Student: The target is a DUF4242 domain-containing protein from Pseudomonadota, possibly just one domain of it, and the binder is a nanobody.

Target: MTIFSVRRRRAWVEPSQLEATAVKSERIANGQMRGRLRWIRSYILQEADGSLGSICIYEAHSAEVIAQHARLVGMPADEITPIRNTVIVQDDPIRRSRPETDAWSTRNPNRQERTEP

Starting nanobody: EVQLVESGGGLVQAGESLRLSCAASGSTSGILSMGWYRQPPGKQREGVAAIESDGILSYAESVKGRFAISKANAKNTVYLQMNSLRPEDTAVYYCKVLRRLQNYWGQGTQVTVSS

Backbone model:
């Protein structure tokens, strides 16, 4: 399998929509599409228009598998790019006073105004 | 924050059963799903079973019909009943809770199935 970067542009207006998408995305990846792709990490982006987008990192057999997953979930896959190499200089930031280390944990949990503990 | 306490792992022979439990405490409002991942020796972590806040159950194909996830009627405790265990089920099993787009992971419990 190959690692891919997936850009999803302006996919969500509210964090609750993203929450619903995340649950469904995990269910499909671990269920009916198990062994065809593996969700590794997502970075949630603040788009210029105030909506939310993402850069997601997947391991998959092909870009077509990633596109199929996106269709089943109901989210965009605007750019699907093979990742040739990975360079890790340091780990992603750990949110203060919490032991979180996977890609899911690096996303702000709500809209940015609500992410402060 | 969410604290997770896992229990129920151990060493068993093929064909036997184990029941894992995971109790969530702390800030438990807003839980979207609870479930289990496993990491077999020398392999990547993989999803096993999950129960979503709306009651949807999901299972990895390799465990369907053998494993059952359930949730205690009172609480934030999930169970994984593992029947007809096989050597390939040998792994560290991790409880995972998704709350408000944050993942919380248990420390893991070892399950070893001897042939």

With both numbered sequentially, not by an antibody scheme, where does the nanobody sit?

Tutor: Mainly along a target helix bearing Glu19, Val23, Glu26, Arg27 and Asn30, reaching Arg34 in a loop and Arg38 in a strand. Every structure and binding change here is a model's prediction, not an observation. Each mutant is built on and compared with the incumbent, the best design so far.

Student: Sort the binder mutation Q102R into one of three bins: stronger binder, weaker binder or no change.

Tutor: Weaker binder, by prediction. Gln102 in CDR3 only grazes the target's Arg95, and with arginine the model cannot place the nanobody reliably. The two positive charges may repel.

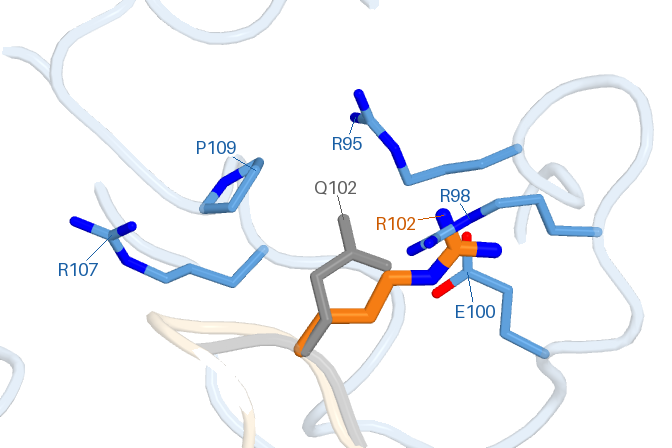
Q102R near target Arg95, with the old side chain gray, the new one orange and target residues blue. Only one of the repeated predictions is pictured each time, with dashes for its possible hydrogen bonds; the text goes by what most predictions agree on, which may be fewer bonds.

Student: Should I expect S33D to boost binding?

Tutor: No, expect a decline. Ser33 in CDR1 lies at the edge of the target's Glu26, and the mutant has no dependable pose. Aspartate probably brings one acid too near another.

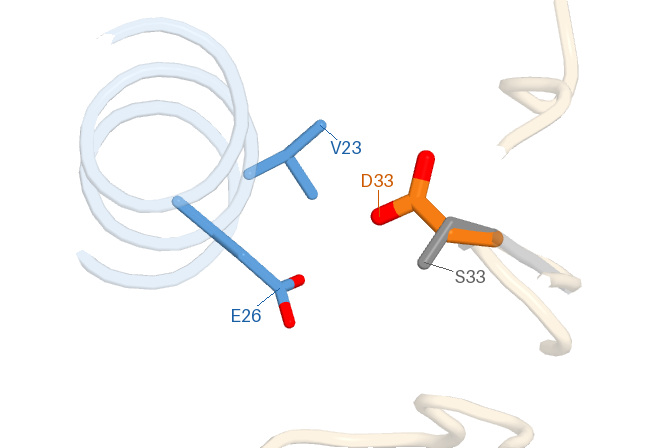
S33D with target Val23 and Glu26.

Student: Does E52I leave binding unchanged?

Tutor: No, predicted binding goes down. Glu52 in CDR2 rests against the target's Val23 and Arg27 and forms a salt bridge with that arginine. With isoleucine the placement becomes uncertain, suggesting that a greasy side chain cannot make up for the lost charge pair.

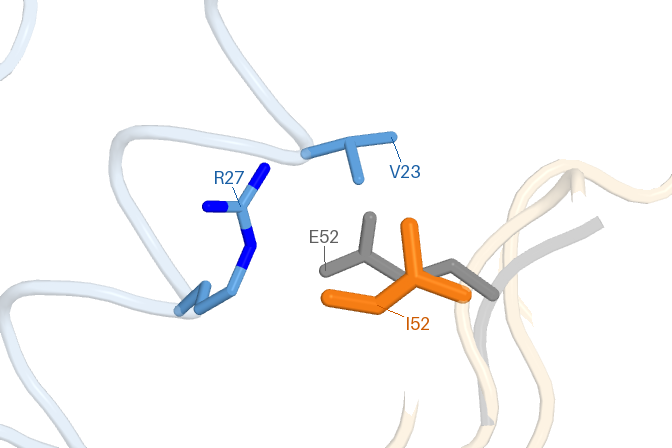
E52I with target Val23 and Arg27.

Student: Would you expect L101H to destabilise the complex?

Tutor: Yes, it is likely destabilised. Leu101 in CDR3 nestles against the target's Leu18, Glu19 and Trp104. Histidine yields no trustworthy pose, perhaps because its polar ring suits this largely nonpolar contact poorly.

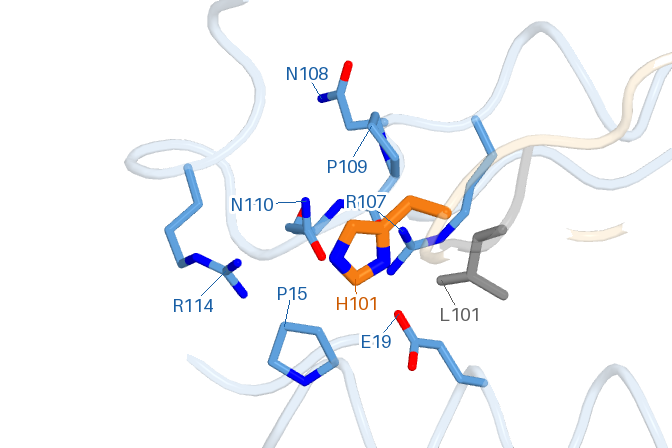
L101H with target Pro15 and Glu19.

Student: True or false: R100I strengthens binding.

Tutor: False; predicted binding gets weaker. Arg100 in CDR3 brushes the target's Glu19, and the isoleucine mutant has no reliable placement. A side chain with no polar group may be a poor neighbour for that acid.

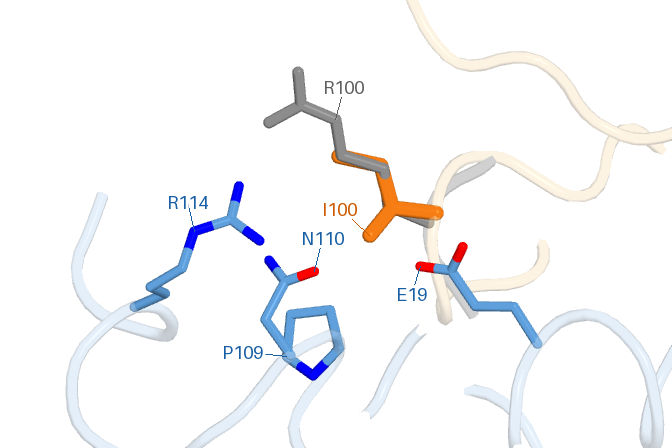
R100I with target Glu19, Pro109 and Asn110.

Student: True or false: R100H would cost the binder some binding.

Tutor: False; it is predicted to gain. The pose moves, and His100 keeps a light contact with the target's Glu19 while also skimming its Asp102, Ala103 and Trp104. Unlike isoleucine, histidine can hydrogen bond, though such faint contacts hardly explain the gain. This mutant becomes the incumbent.

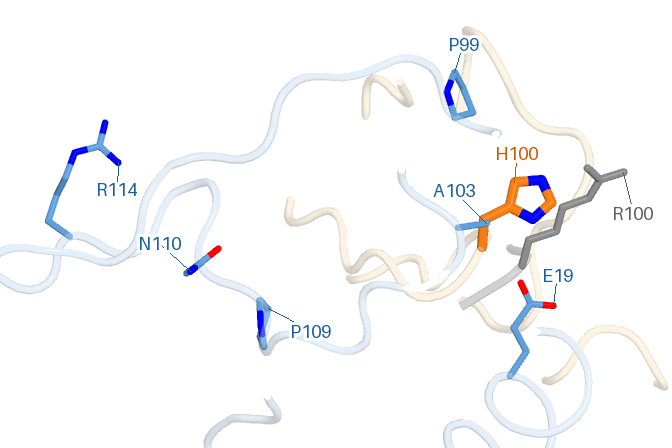
R100H with target Glu19, Pro99 and Ala103.

Student: With His100 in place, which bin does L101H fall into?

Tutor: Much weaker binder, the model says. Leu101 now lies against the target's Leu18, Glu19 and Ala103, and histidine again leaves the pose unresolved. Changing its neighbour has not made this position tolerate the polar ring.

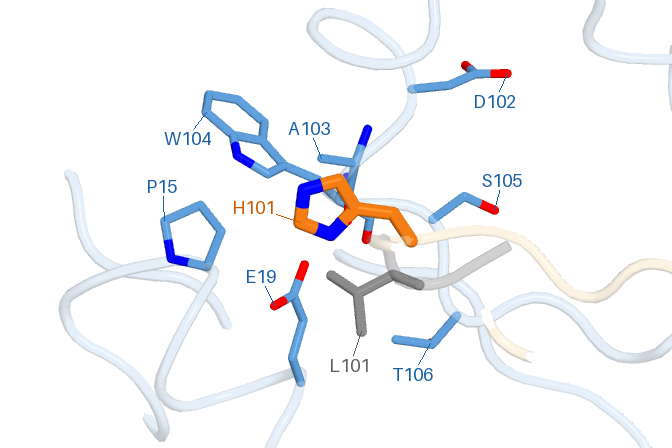
L101H with target Pro15, Glu19 and Ala103.

Student: Should I expect L101G to boost binding?

Tutor: No, expect a steep decline. Glycine removes the side chain that meets those same target residues, and no convincing pose remains. Lost packing and a floppier loop could both contribute.

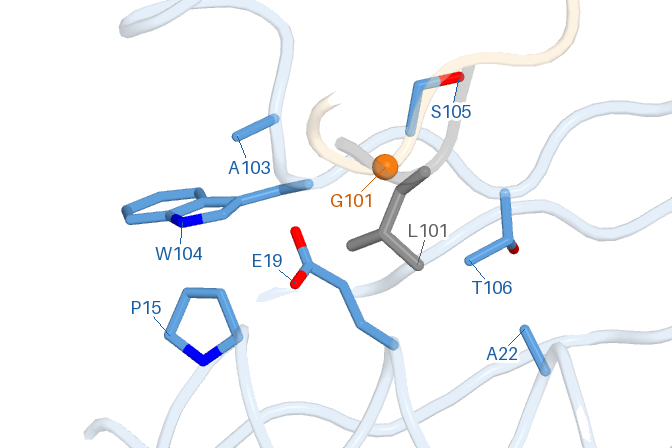
L101G with target Pro15, Glu19 and Ala22.

Student: Does L32F leave binding unchanged?

Tutor: No, predicted binding falls sharply. Leu32 in CDR1 sits against the target's Glu19 and Val23. Phenylalanine is also hydrophobic, yet the model cannot settle on a pose, so the ring may be too bulky here.

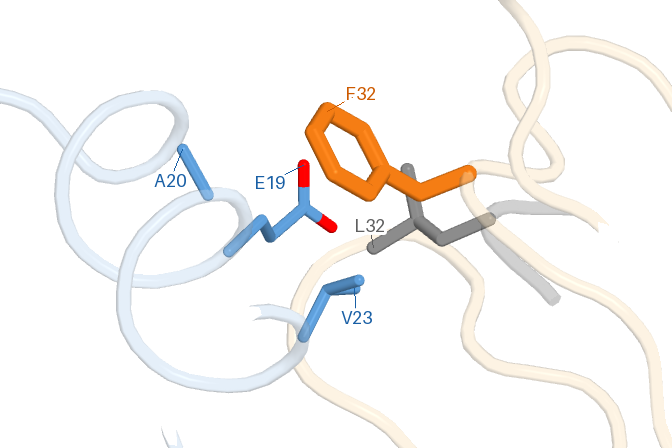
L32F with target Glu19, Ala20 and Val23.

Student: Would you expect Q102E to destabilise the complex?

Tutor: No, it is likely stabilised. In the incumbent, the binder's Gln102 just reaches the target's Asp102. With glutamate the pose adjusts and a salt bridge forms to the target's Arg95. Charge pairing would explain both this gain and the earlier loss with arginine. The incumbent now carries R100H+Q102E.

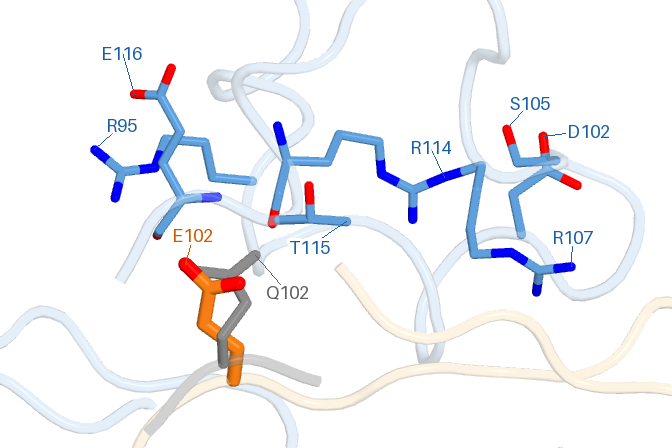
Q102E with target Arg95, Asp102 and Arg114.

Student: True or false: Y104L strengthens binding.

Tutor: False; binding is predicted to weaken. Tyr104 at the end of CDR3 makes only glancing contact with the target's Arg114, while leucine makes no consistent contact and the pose moves. So small a lost contact is not much of an explanation; tyrosine might also support the loop's shape.

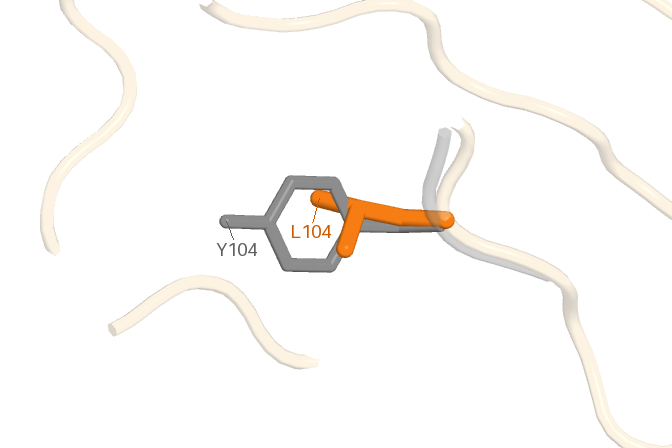
Y104L on the nanobody, with no target residue close enough to be drawn.

Student: True or false: E102S would cost the binder some binding.

Tutor: True, and the predicted loss is large. Serine is short and uncharged, so it cannot keep Glu102's salt bridge to the target's Arg95, and the placement becomes unreliable. That supports a role for the negative charge in this incumbent.

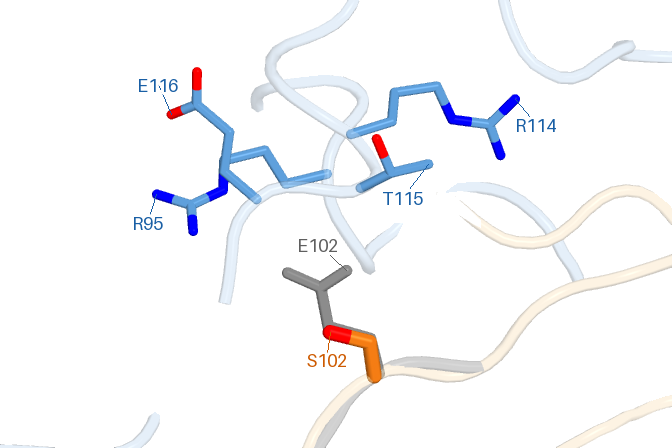
E102S with target Arg95 and Arg114.

Student: Sort I56D: stronger, weaker or no change?

Tutor: Much weaker, by prediction. Ile56 in CDR2 leans on the target's Arg27. Aspartate might seem a natural partner for arginine, but it holds no steady contact, and the altered pose brings the binder's Arg38 near the target's like-charged Arg34. Position 56 seems to need a nonpolar surface, with Glu52 already supplying the charge.

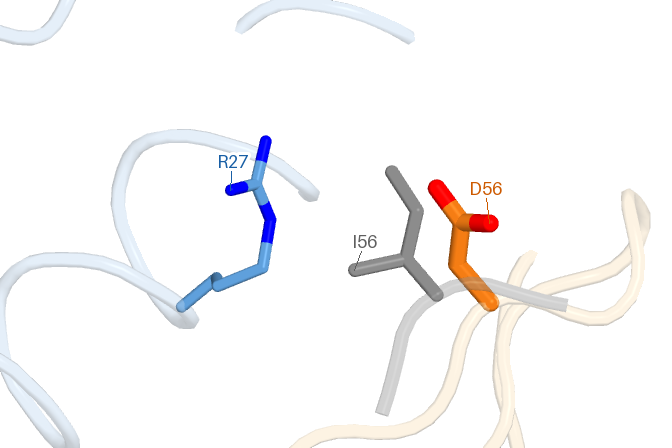
I56D with target Arg27.

Student: Should I expect L98F to boost binding?

Tutor: Yes, a large boost is likely. Leu98 in CDR3 scarcely reaches the target's Val23, whereas phenylalanine lies across Glu19, Ala22 and Val23, apparently filling spare room on the helix. As the pose adjusts, the binder's Leu101 gains contact with target Pro15 and a backbone hydrogen bond to Glu19. His100 trades its existing hydrogen bond to Glu19 for a backbone one. The incumbent becomes L98F+R100H+Q102E.

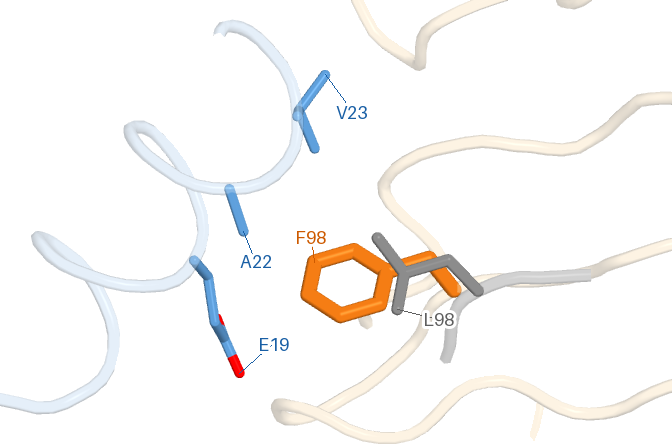
L98F with target Glu19, Ala22 and Val23.

Student: Does L101F leave binding unchanged?

Tutor: No, predicted binding goes down. The pose moves, yet phenylalanine keeps leucine's contacts with the target's Pro15, Leu18 and Glu19, including the backbone hydrogen bond. The contacts do not explain the loss, though with histidine and glycine also faring worse, leucine's shape may matter.

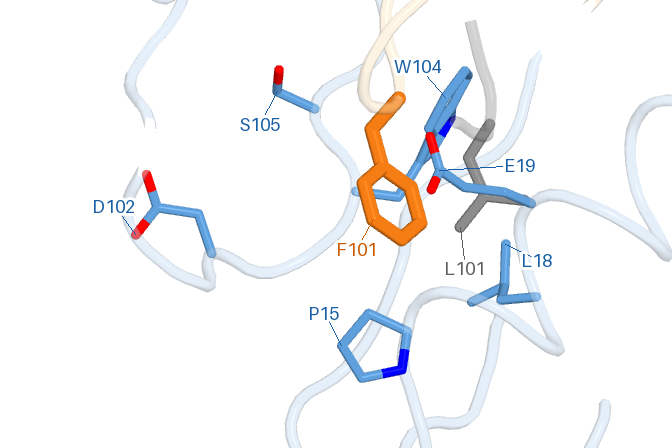
L101F with target Pro15, Leu18 and Glu19.

Student: Would you expect L32I to destabilise the complex?

Tutor: No, stability likely stays about the same. Isoleucine, equal to leucine in size, still meets the target's Glu19 and Val23. The pose shifts and the binder's Glu1 picks up contact with target Ser97, without evident benefit. The incumbent keeps Leu32.

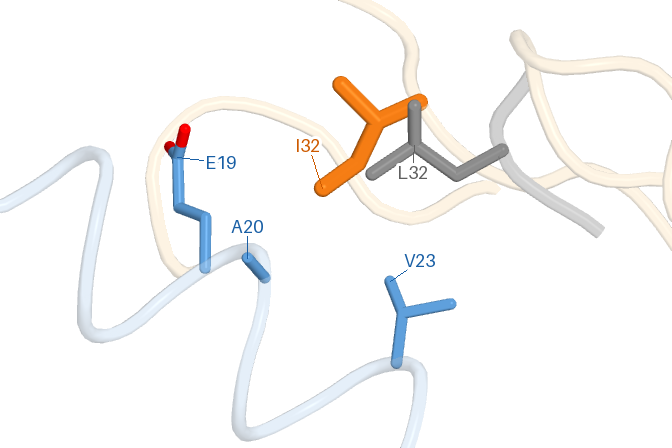
L32I with target Glu19, Ala20 and Val23.

Student: True or false: I56V strengthens binding.

Tutor: False; predicted binding is essentially unchanged. The shorter valine only grazes the target's Arg27 in a shifted pose. Set beside aspartate, this suggests that staying nonpolar matters more than close packing. Ile56 stays.

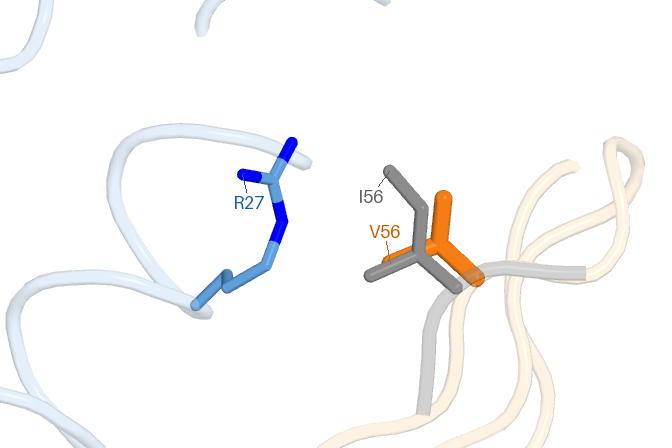
I56V with target Arg27.

Student: True or false: K96L would cost the binder some binding.

Tutor: True, the model predicts a heavy loss. Lys96 at the base of CDR3 forms a salt bridge with the target's Glu26, and with leucine no credible pose emerges. That acid probably needs its positive partner.

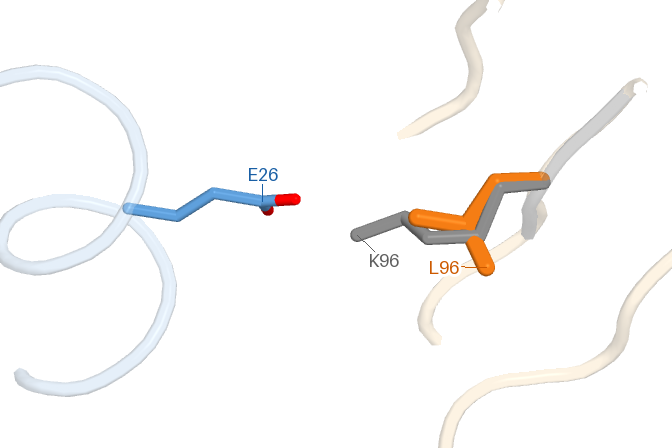
K96L with target Glu26.

Student: Which bin for L32A: stronger, weaker or no change?

Tutor: No real change is predicted. The pose moves, and alanine keeps contact with the target's Glu19 but loses Val23. Position 32 seems to accept a smaller side chain more readily than a larger one. The incumbent stands.

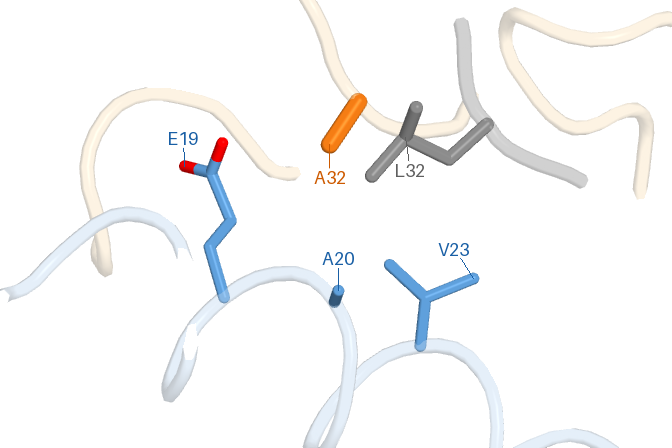
L32A with target Glu19, Ala20 and Val23.

Student: Which design comes out best overall?

Tutor: L98F+R100H+Q102E, which has a confidently modelled interface and is predicted to bind far better than the starting nanobody.

Its sequence: EVQLVESGGGLVQAGESLRLSCAASGSTSGILSMGWYRQPPGKQREGVAAIESDGILSYAESVKGRFAISKANAKNTVYLQMNSLRPEDTAVYYCKVFRHLENYWGQGTQVTVSS

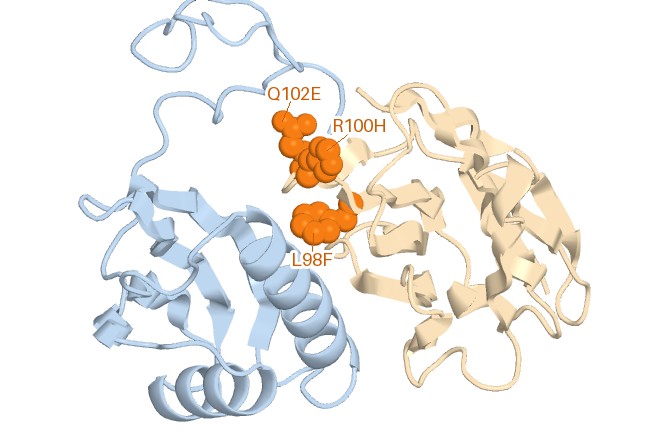
The final complex, with the target pale blue, the binder pale orange and the side chains that differ from the start as orange spheres.

Student: So what does this target want from a binder?

Tutor: The predictions favor nonpolar cover along its helix, with matched charges alongside. The binder's Phe98 covers target Glu19, Ala22 and Val23, and Leu101 meets Pro15, Leu18 and Glu19. His100 and Leu101 both make backbone hydrogen bonds to Glu19. The binder also needs positive Lys96 opposite target Glu26 and negative Glu52 opposite Arg27. Glutamate is favored at binder position 102, although its bridge to Arg95 is not among the final model's main contacts.

In the nanobody's framework, Tyr37 hydrogen bonds to target Glu26 and Asn30, Gln44 to Arg38, and the Gly47 backbone to Arg34, though no mutant tests these. Binder position 32 accepts leucine, isoleucine or alanine, position 56 accepts isoleucine or valine, and position 104 prefers tyrosine to leucine.

The predictions argue against breaking the charge pairs, or putting like charges together, as Asp33 and Arg102 probably do. They also disfavor aspartate at binder position 56, isoleucine at 100, and histidine or glycine at 101. Bulk helps only where there seems to be room: phenylalanine is favored at 98 but not at 32 or 101.